# Designing a nanobody against a VapC family toxin

Our target is a type II toxin-antitoxin system VapC family toxin from a Chloroflexota bacterium.

Target sequence: MKRVVLDATGLISWFGPGGGRNRLRTEYEQGLLTVVAHRQLTESVLATLAASGTWERDRLIRVASELDRLDFELHEPPIAEVAGWIARGLTADQARSAALASSMDLSLVTADPDVLSQAGTVAGSS

Starting nanobody, numbered sequentially like the target: QVQLQESGGGLVQAGGSLRLSCAASGNIPALDYMGWYRQAPGKEREFVAAIRRNRITSYADSVKGRFTISRDNAKNTVYLQMNSLKPEDTAVYYCASFFGLYWGQGTQVTVSS

In silico complex, binder last:
């Protein structure tokens, strides 16, 4: 069973046009891989969507309900590794996902060019 | 709201070049991440390239070295310079913003052998 870490930006594309045709989402729904994430992923997705200024409250609540139904493997990354990634210029949320990927020896799937640039040893594009 | 308008698609011979443009308007935070995706007939939509307002870029492996993404922040416009085009690059190219949450209507690129 394949296991990948998914960050908030990688998950956001599941909620846009054609999100049901996302390759990673399809593999997850078919039981071909397990998604690993940090425990604050839902909050991070909602905060990111709200920051776009284009999502109304009811829509965010519906997304939150869908996120609660996902069966992701949730972990807390080692704080020392999170601190290391923050020192390299990642935000706290980005650093949690990178630290989870590095500490568990898993690939990080992300849509964030900053993460791809600064954490390229563990990150790949979705 | 976010509005995205692609242009620059067309028919070109293999080995040729095209430059796509995407004019964007709307909420500035949603325009920080902008990128290009493409969809060939009968295939899933795939990532091509992305760029942030600070000009950090990312590319799909299939286009690295051939495609260059750039942006003009004053005009809120993103460009995709496509060189050394191959028939497998034939697709509808979509401009996207905010990590793929918003999409334009697409522009057709056809590469003939």
């Amino acid at each position: 069973m394949k296991r990948v870490v998914l960050d908030a930006t990688g998950l956001i594309s599941w909620f846009g046009p054609g999100g049901g045709r996302n390759r990673l989402r399809t593999e997850y729904e078919q039981g071909l891989l397990t998604v690993v994430a940090h425990r604050q992923l839902t909050e991070s997705v909602l905060a990111t969507l709200a920051a776009s200024g284009t999502w109304e409250r009811d829509r965010l609540i519906r997304v939150a309900s869908e996120l609660d139904r996902l069966d992701f493997e949730l972990h807390e990354p080692p704080i020392a590794e999170v601190a290391g990634w923050i020192a390299r210029g990642l935000t706290a949320d980005q650093a949690r996902s990178a630290a989870l990927a590095s500490s568990m020896d898993l690939s990080l799937v992300t849509a964030d060019p900053d993460v791809l640039s600064q954490a390229g040893t563990v990150a790949g594009s979705s | 709201q976010v509005q995205l308008q692609e242009s620059g698609g067309g028919l070109v011979q293999a080995g040729g070049s095209l430059r796509l443009s995407c004019a964007a308007s709307g909420n500035i935070p949603a325009l920080d991440y902008m990128g290009w995706y493409r969809q060939a007939p009968g295939k899933e939509r795939e990532f091509v390239a992305a760029i942030r307002r600070n000009r950090i870029t990312s590319y799909a492996d299939s286009v690295k070295g051939r495609f260059t993404i750039s942006r003009d922040n004053a005009k809120n416009t993103v460009y995709l310079q496509m060189n050394s085009l191959k028939p497998e690059d034939t697709a509808v190219y979509y401009c996207a913003s905010f990590f793929g949450l918003y999409w334009g209507q697409g522009t057709q690129v056809t590469v003939s052998s």

All the structures and binding effects we discuss come from a prediction model, not from laboratory measurement.

## 1. Position 33

We begin with Tyr33→Phe in the nanobody's CDR1, which is predicted to bind worse than the starting design. Tyr33 rests against the target's Pro113, while the phenylalanine candidate has no reliable docking arrangement. Only a hydroxyl is removed, so the ring's polar tip may matter, although the contacts don't show how.

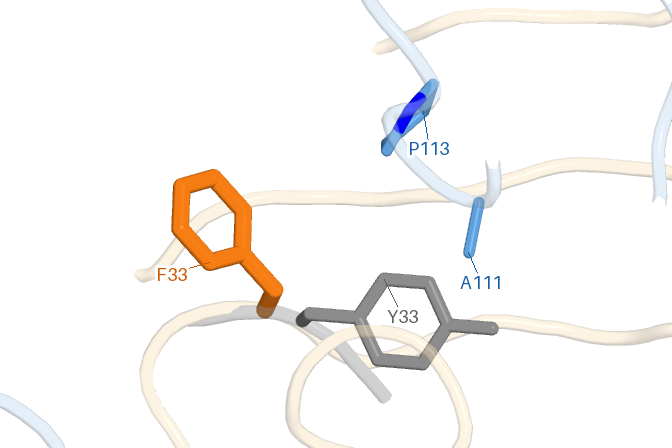
Tyr33→Phe near target Ala111 and Pro113, with the old side chain in gray, the new one in orange and target residues in blue. Dashes in these pictures mark polar contacts in a single prediction; the text follows the consensus of the predictions, so the two can differ.

## 2. Positions 33 and 102

Tyr33→Arg + Tyr102→Pro ranks worse than the parent sequence. The model cannot place this candidate with confidence. It gives up both the ring against target Pro113 and a CDR3 hydrogen bond to target Thr54, and either could be responsible.

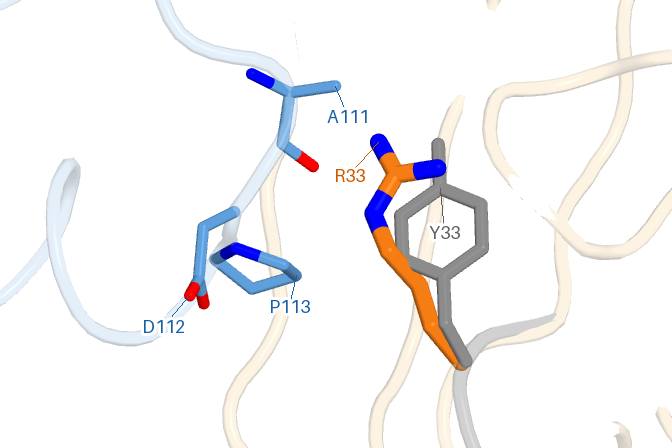
Tyr33→Arg, laid onto the parent's pose, near target Ala111, Asp112 and Pro113.

## 3. Positions 33 and 101

Tyr33→Phe + Leu101→Thr is a predicted loss. In the parent, CDR3's Leu101 touches the target's hydrophobic Ile12 and Trp55, a setting that may not suit a small, polar threonine. The binding mode becomes uncertain, but Phe33 does that alone, so we cannot judge the threonine.

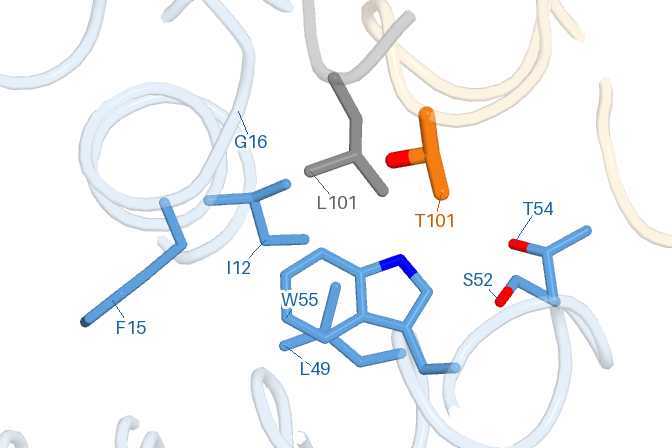
Leu101→Thr near target Ile12, Phe15, Leu49 and Trp55.

## 4. Position 33

Tyr33→Trp is predicted to bind better. Tryptophan keeps the contact with target Pro113 and adds a hydrogen bond to the backbone of Ala111. The indole plausibly does both jobs, offering a broad face to the proline and an NH to a carbonyl. Elsewhere, the nanobody's Asn27 gains a hydrogen bond to the target's Ser52 backbone, while its Phe99 leaves target Asp112. This candidate becomes the parent sequence.

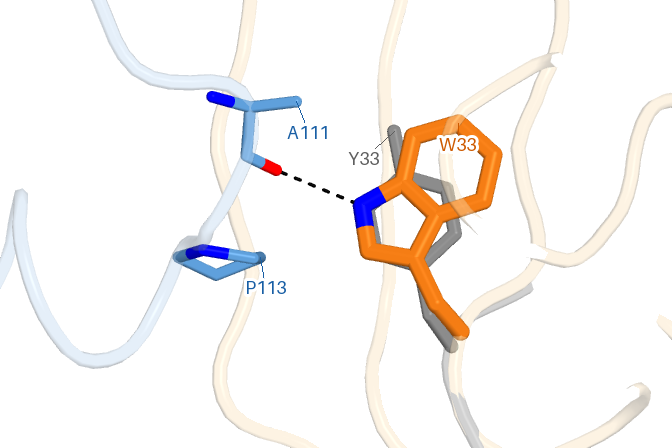
Tyr33→Trp beside target Ala111 and Pro113.

## 5. Position 30

Ala30→Glu, also in CDR1, brings a predicted gain. Alanine only grazes target Ser52, whereas glutamate lies against it and hydrogen-bonds to Ser52, Thr54 and Trp55. A carboxylate is a good acceptor, and the longer side chain apparently brings it within reach of these donors. We carry Glu30 forward.

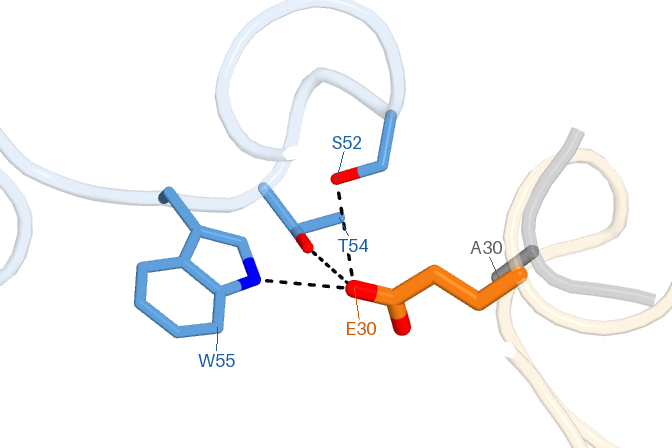
Ala30→Glu beside target Ser52, Thr54 and Trp55.

## 6. Position 30

Glu30→Lys scores far below the parent sequence. Glutamate's hydrogen bonds to target Ser52, Thr54 and Trp55 give way to a complex with no dependable orientation. Lysine reverses the charge and can only donate hydrogen bonds, which supports the idea that this patch favors an acceptor.

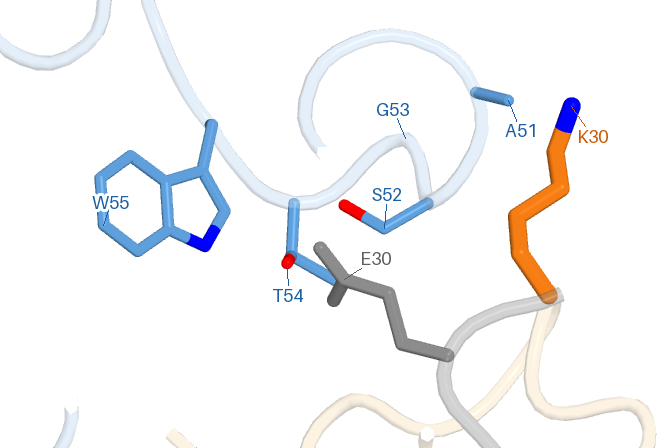
Glu30→Lys near target Ser52, Gly53, Thr54 and Trp55.

## 7. Positions 100 and 101

In CDR3, Gly100→Ala + Leu101→Glu gives a large predicted loss. The parent's Gly100 brushes target Ser13 and Gly16, and its Leu101 nestles among Ile12, Phe15 and Trp55. The candidate finds no convincing fit. Burying a charge in that hydrophobic patch should be costly, but the added methyl at position 100 could also contribute.

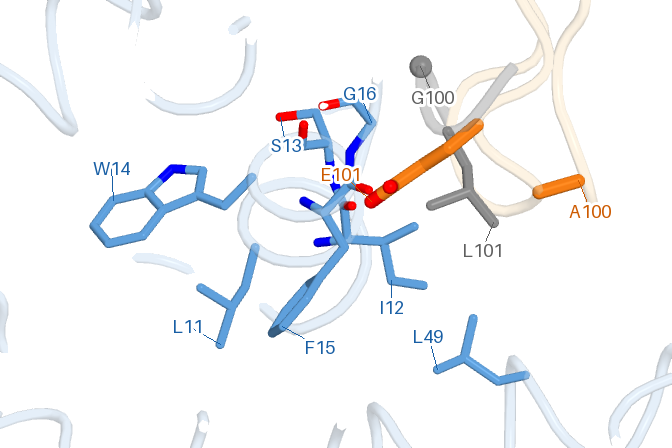
Gly100→Ala + Leu101→Glu, laid onto the parent's pose, near target Ile12, Ser13, Phe15 and Gly16.

## 8. Position 100

Gly100→Pro is predicted to bind much worse. Glycine makes only glancing contact with target Ser13 and Gly16, yet with proline the whole placement is in doubt. The loop may need glycine's small size or its backbone freedom, and proline removes both.

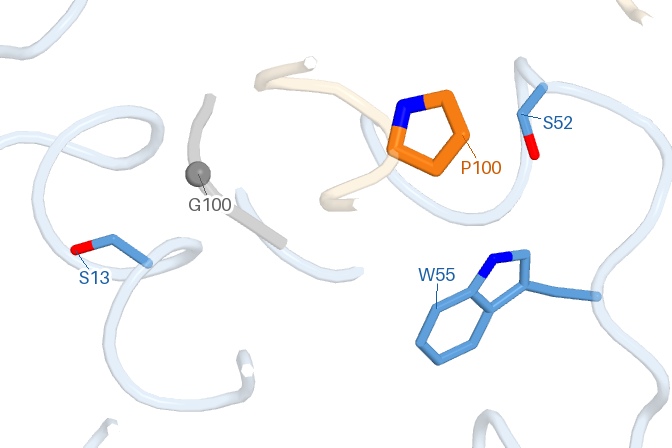
Gly100→Pro, laid onto the parent's pose, with target Ser13, Ser52 and Trp55.

## 9. Positions 58 and 101

Ser58→Gly + Leu101→Ile ranks better. In CDR2, glycine loosens serine's contact with target Pro113 and Leu116. In CDR3, isoleucine keeps target Ile12, Phe15 and Trp55 and also reaches Leu49. The nanobody's Trp33 and Phe47 now press against target Ala111 as Phe99 leaves it, and Phe47 also meets Leu116.

Isoleucine may fill the hydrophobic patch better, or glycine may let its neighbors settle closer. We cannot separate the two, and both mutations enter the parent sequence.

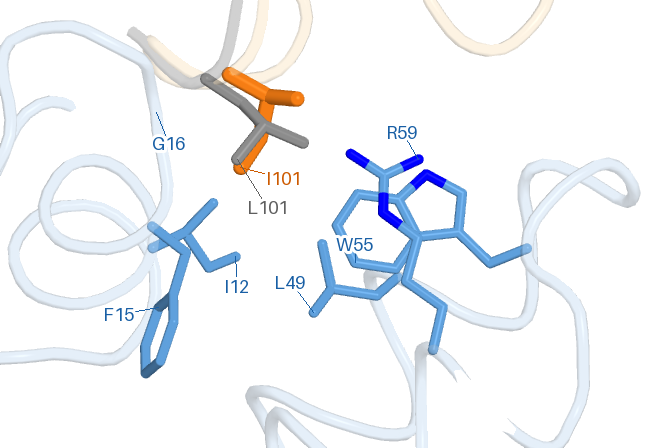
Leu101→Ile among target Ile12, Phe15, Leu49 and Trp55.

## 10. Position 56

Ile56→Thr in CDR2 ranks about level with the parent sequence. Threonine touches target Pro113 and Asp114 just as isoleucine does, so this spot does not seem to need a fully hydrophobic side chain. We keep Ile56.

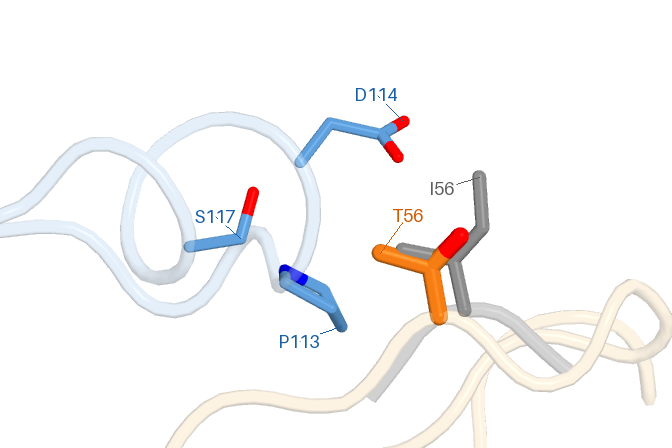
Ile56→Thr near target Pro113, Asp114 and Ser117.

## 11. Position 28

Ile28→Ser leaves predicted binding essentially unchanged. This CDR1 position has no lasting contact with the target in either form, which probably explains its tolerance. The parent stays as it is.

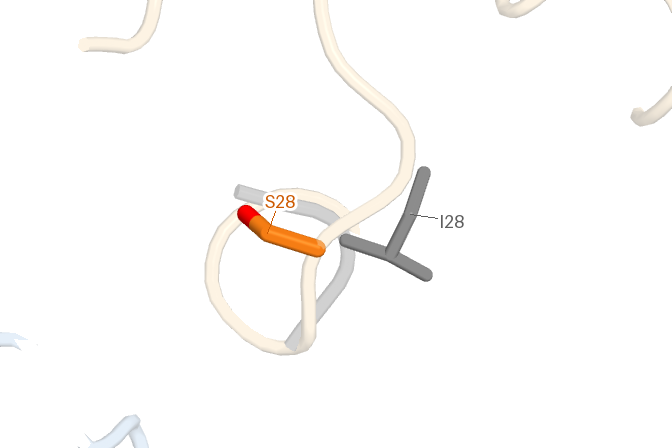
Ile28→Ser, with no target residue close enough to be drawn.

## 12. Positions 56 and 99

Ile56→Val + Phe99→Val ranks far worse. The parent's Ile56 touches target Pro113 and Asp114. Its Phe99, in CDR3, lies against target Thr9, Ile12 and Thr48 and forms a backbone-to-backbone hydrogen bond with Ser13. With both valines, the model settles on no trustworthy complex. Since position 56 accepts the similarly sized threonine, the missing aromatic ring is the likelier cause, though we never test it alone.

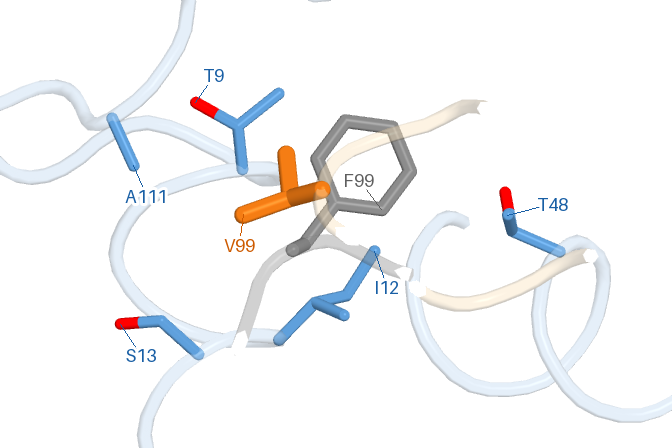
Phe99→Val near target Thr9, Ile12, Ser13 and Thr48.

## 13. Position 29

Pro29→Ala in CDR1 scores about the same as the parent sequence. Both residues touch target Ser52, although the nanobody's Trp33 loses some packing against target Ala111. The proline ring appears dispensable, but with no gain on offer we retain it.

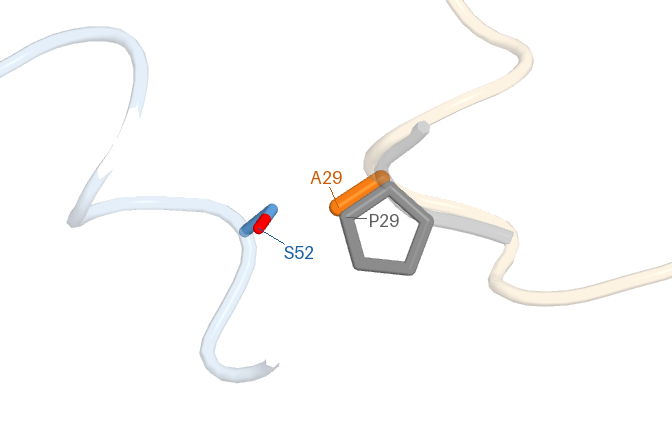
Pro29→Ala beside target Ser52.

## 14. Position 100

Gly100→Arg is a large predicted loss. Where glycine skims target Ser13, Gly16 and Pro17, arginine hydrogen-bonds to the backbones of Thr9, Gly10 and Ser126 and leans on Ser13. Meanwhile, the nanobody's Phe99 loses its backbone bond to target Ser13, Ile101 trades Phe15 for Gly16, and Phe47 leaves Ala111.

So added hydrogen bonds need not mean a better design. As with proline, replacing this glycine seems to disturb how the loop sits.

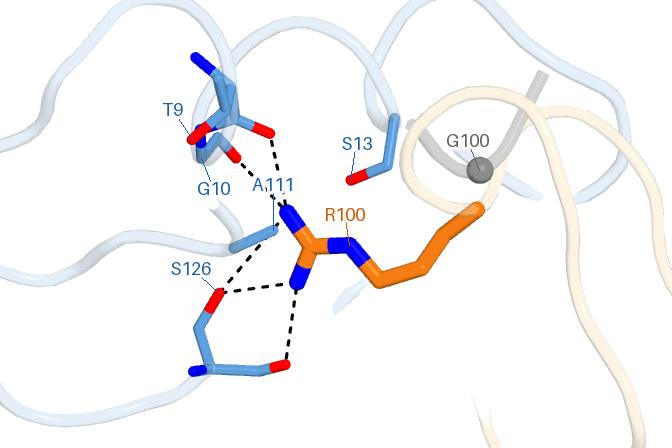
Gly100→Arg near target Thr9, Gly10, Ser13 and Ser126.

## 15. Position 98

Phe98→His in CDR3 makes little predicted difference. Phenylalanine covers target Thr48, Leu49, Ser52 and Trp55, while histidine keeps only Ser52, and the nanobody's Asn27 and Glu30 lose their hydrogen bonds to that serine. In the framework, however, Arg45 gains a backbone hydrogen bond and Glu46 a salt bridge, both with target Arg23. These may offset the losses. Phe98 remains in the parent.

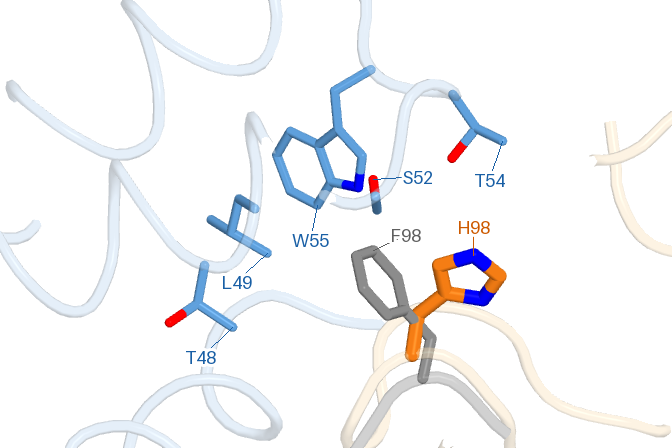
Phe98→His near target Thr48, Leu49, Ser52 and Trp55.

## 16. Position 33

Trp33→Tyr, which restores the starting residue, scores far below the parent sequence. Tyrosine still contacts target Ala111 and Pro113, but the hydrogen bond to the Ala111 backbone is gone. That bond is therefore a likely source of tryptophan's advantage.

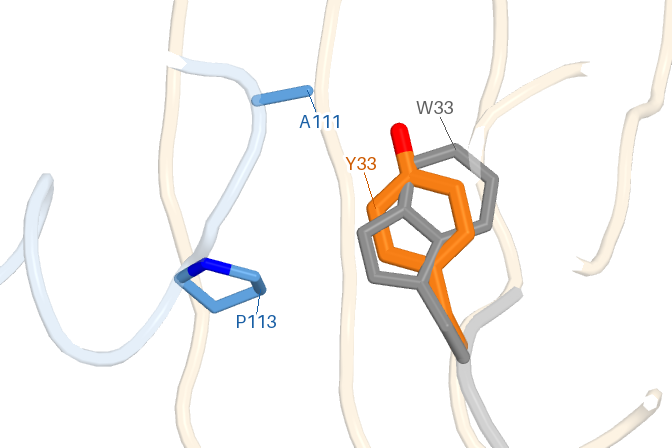
Trp33→Tyr beside target Ala111 and Pro113.

## 17. Positions 56 and 99

Ile56→Gly + Phe99→Tyr ranks on a par with the parent sequence. Glycine all but withdraws from target Pro113 and Asp114. Tyrosine preserves phenylalanine's contacts with target Thr9, Ile12 and Thr48 and the backbone bond to Ser13, while the nanobody's Glu30 loses its hydrogen bond to target Ser52. This fits the view that a ring at 99 matters more than the side chain at 56. We keep neither mutation.

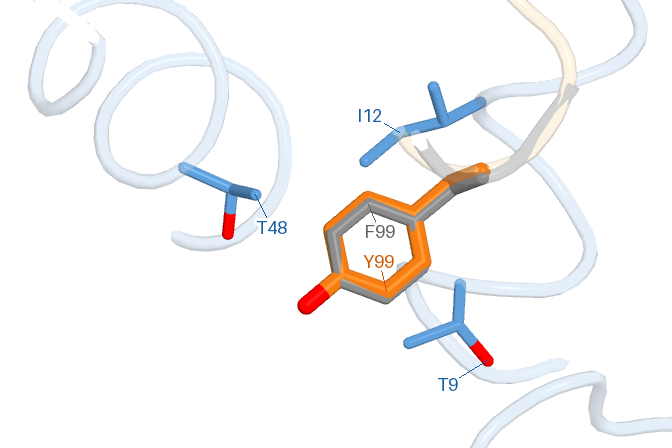
Phe99→Tyr near target Thr9, Ile12 and Thr48.

## What this target favors

Our best design is candidate 9, carrying Ala30→Glu + Tyr33→Trp + Ser58→Gly + Leu101→Ile. It ranks far better than the starting nanobody, and its interface is predicted with confidence.

Final sequence: QVQLQESGGGLVQAGGSLRLSCAASGNIPELDWMGWYRQAPGKEREFVAAIRRNRITGYADSVKGRFTISRDNAKNTVYLQMNSLKPEDTAVYYCASFFGIYWGQGTQVTVSS

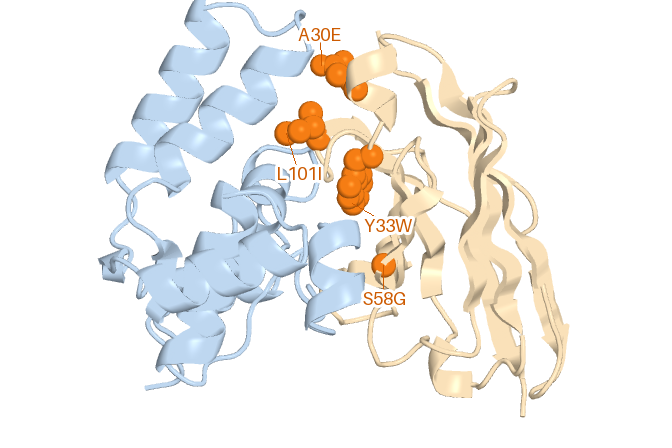
The final complex, with the target in pale blue, the nanobody in pale orange and side chains that differ from the start as orange spheres.

In CDR1, the predictions favor tryptophan at 33, covering target Pro113 and bonding to the Ala111 backbone, and glutamate at 30, accepting hydrogen bonds from target Ser52, Thr54 and Trp55.

In CDR3, they favor an aromatic ring at 99 against target Thr9, Ile12 and Thr48, and glycine at 100. At 101 they point to a branched hydrophobic side chain among target Ile12, Phe15, Leu49 and Trp55, with isoleucine's gain seen only alongside Gly58.

In CDR2, Arg52 forms salt bridges with target Asp112 and Asp114 in both the starting and final designs, but we never vary it. Nanobody positions 28, 29, 56 and 98 tolerate the single mutations we try.

The predictions argue against lysine at 30, smaller rings at 33 and replacing Gly100, even with a residue that adds hydrogen bonds. Less directly, they also discourage a small side chain at 99 or a charge at 101.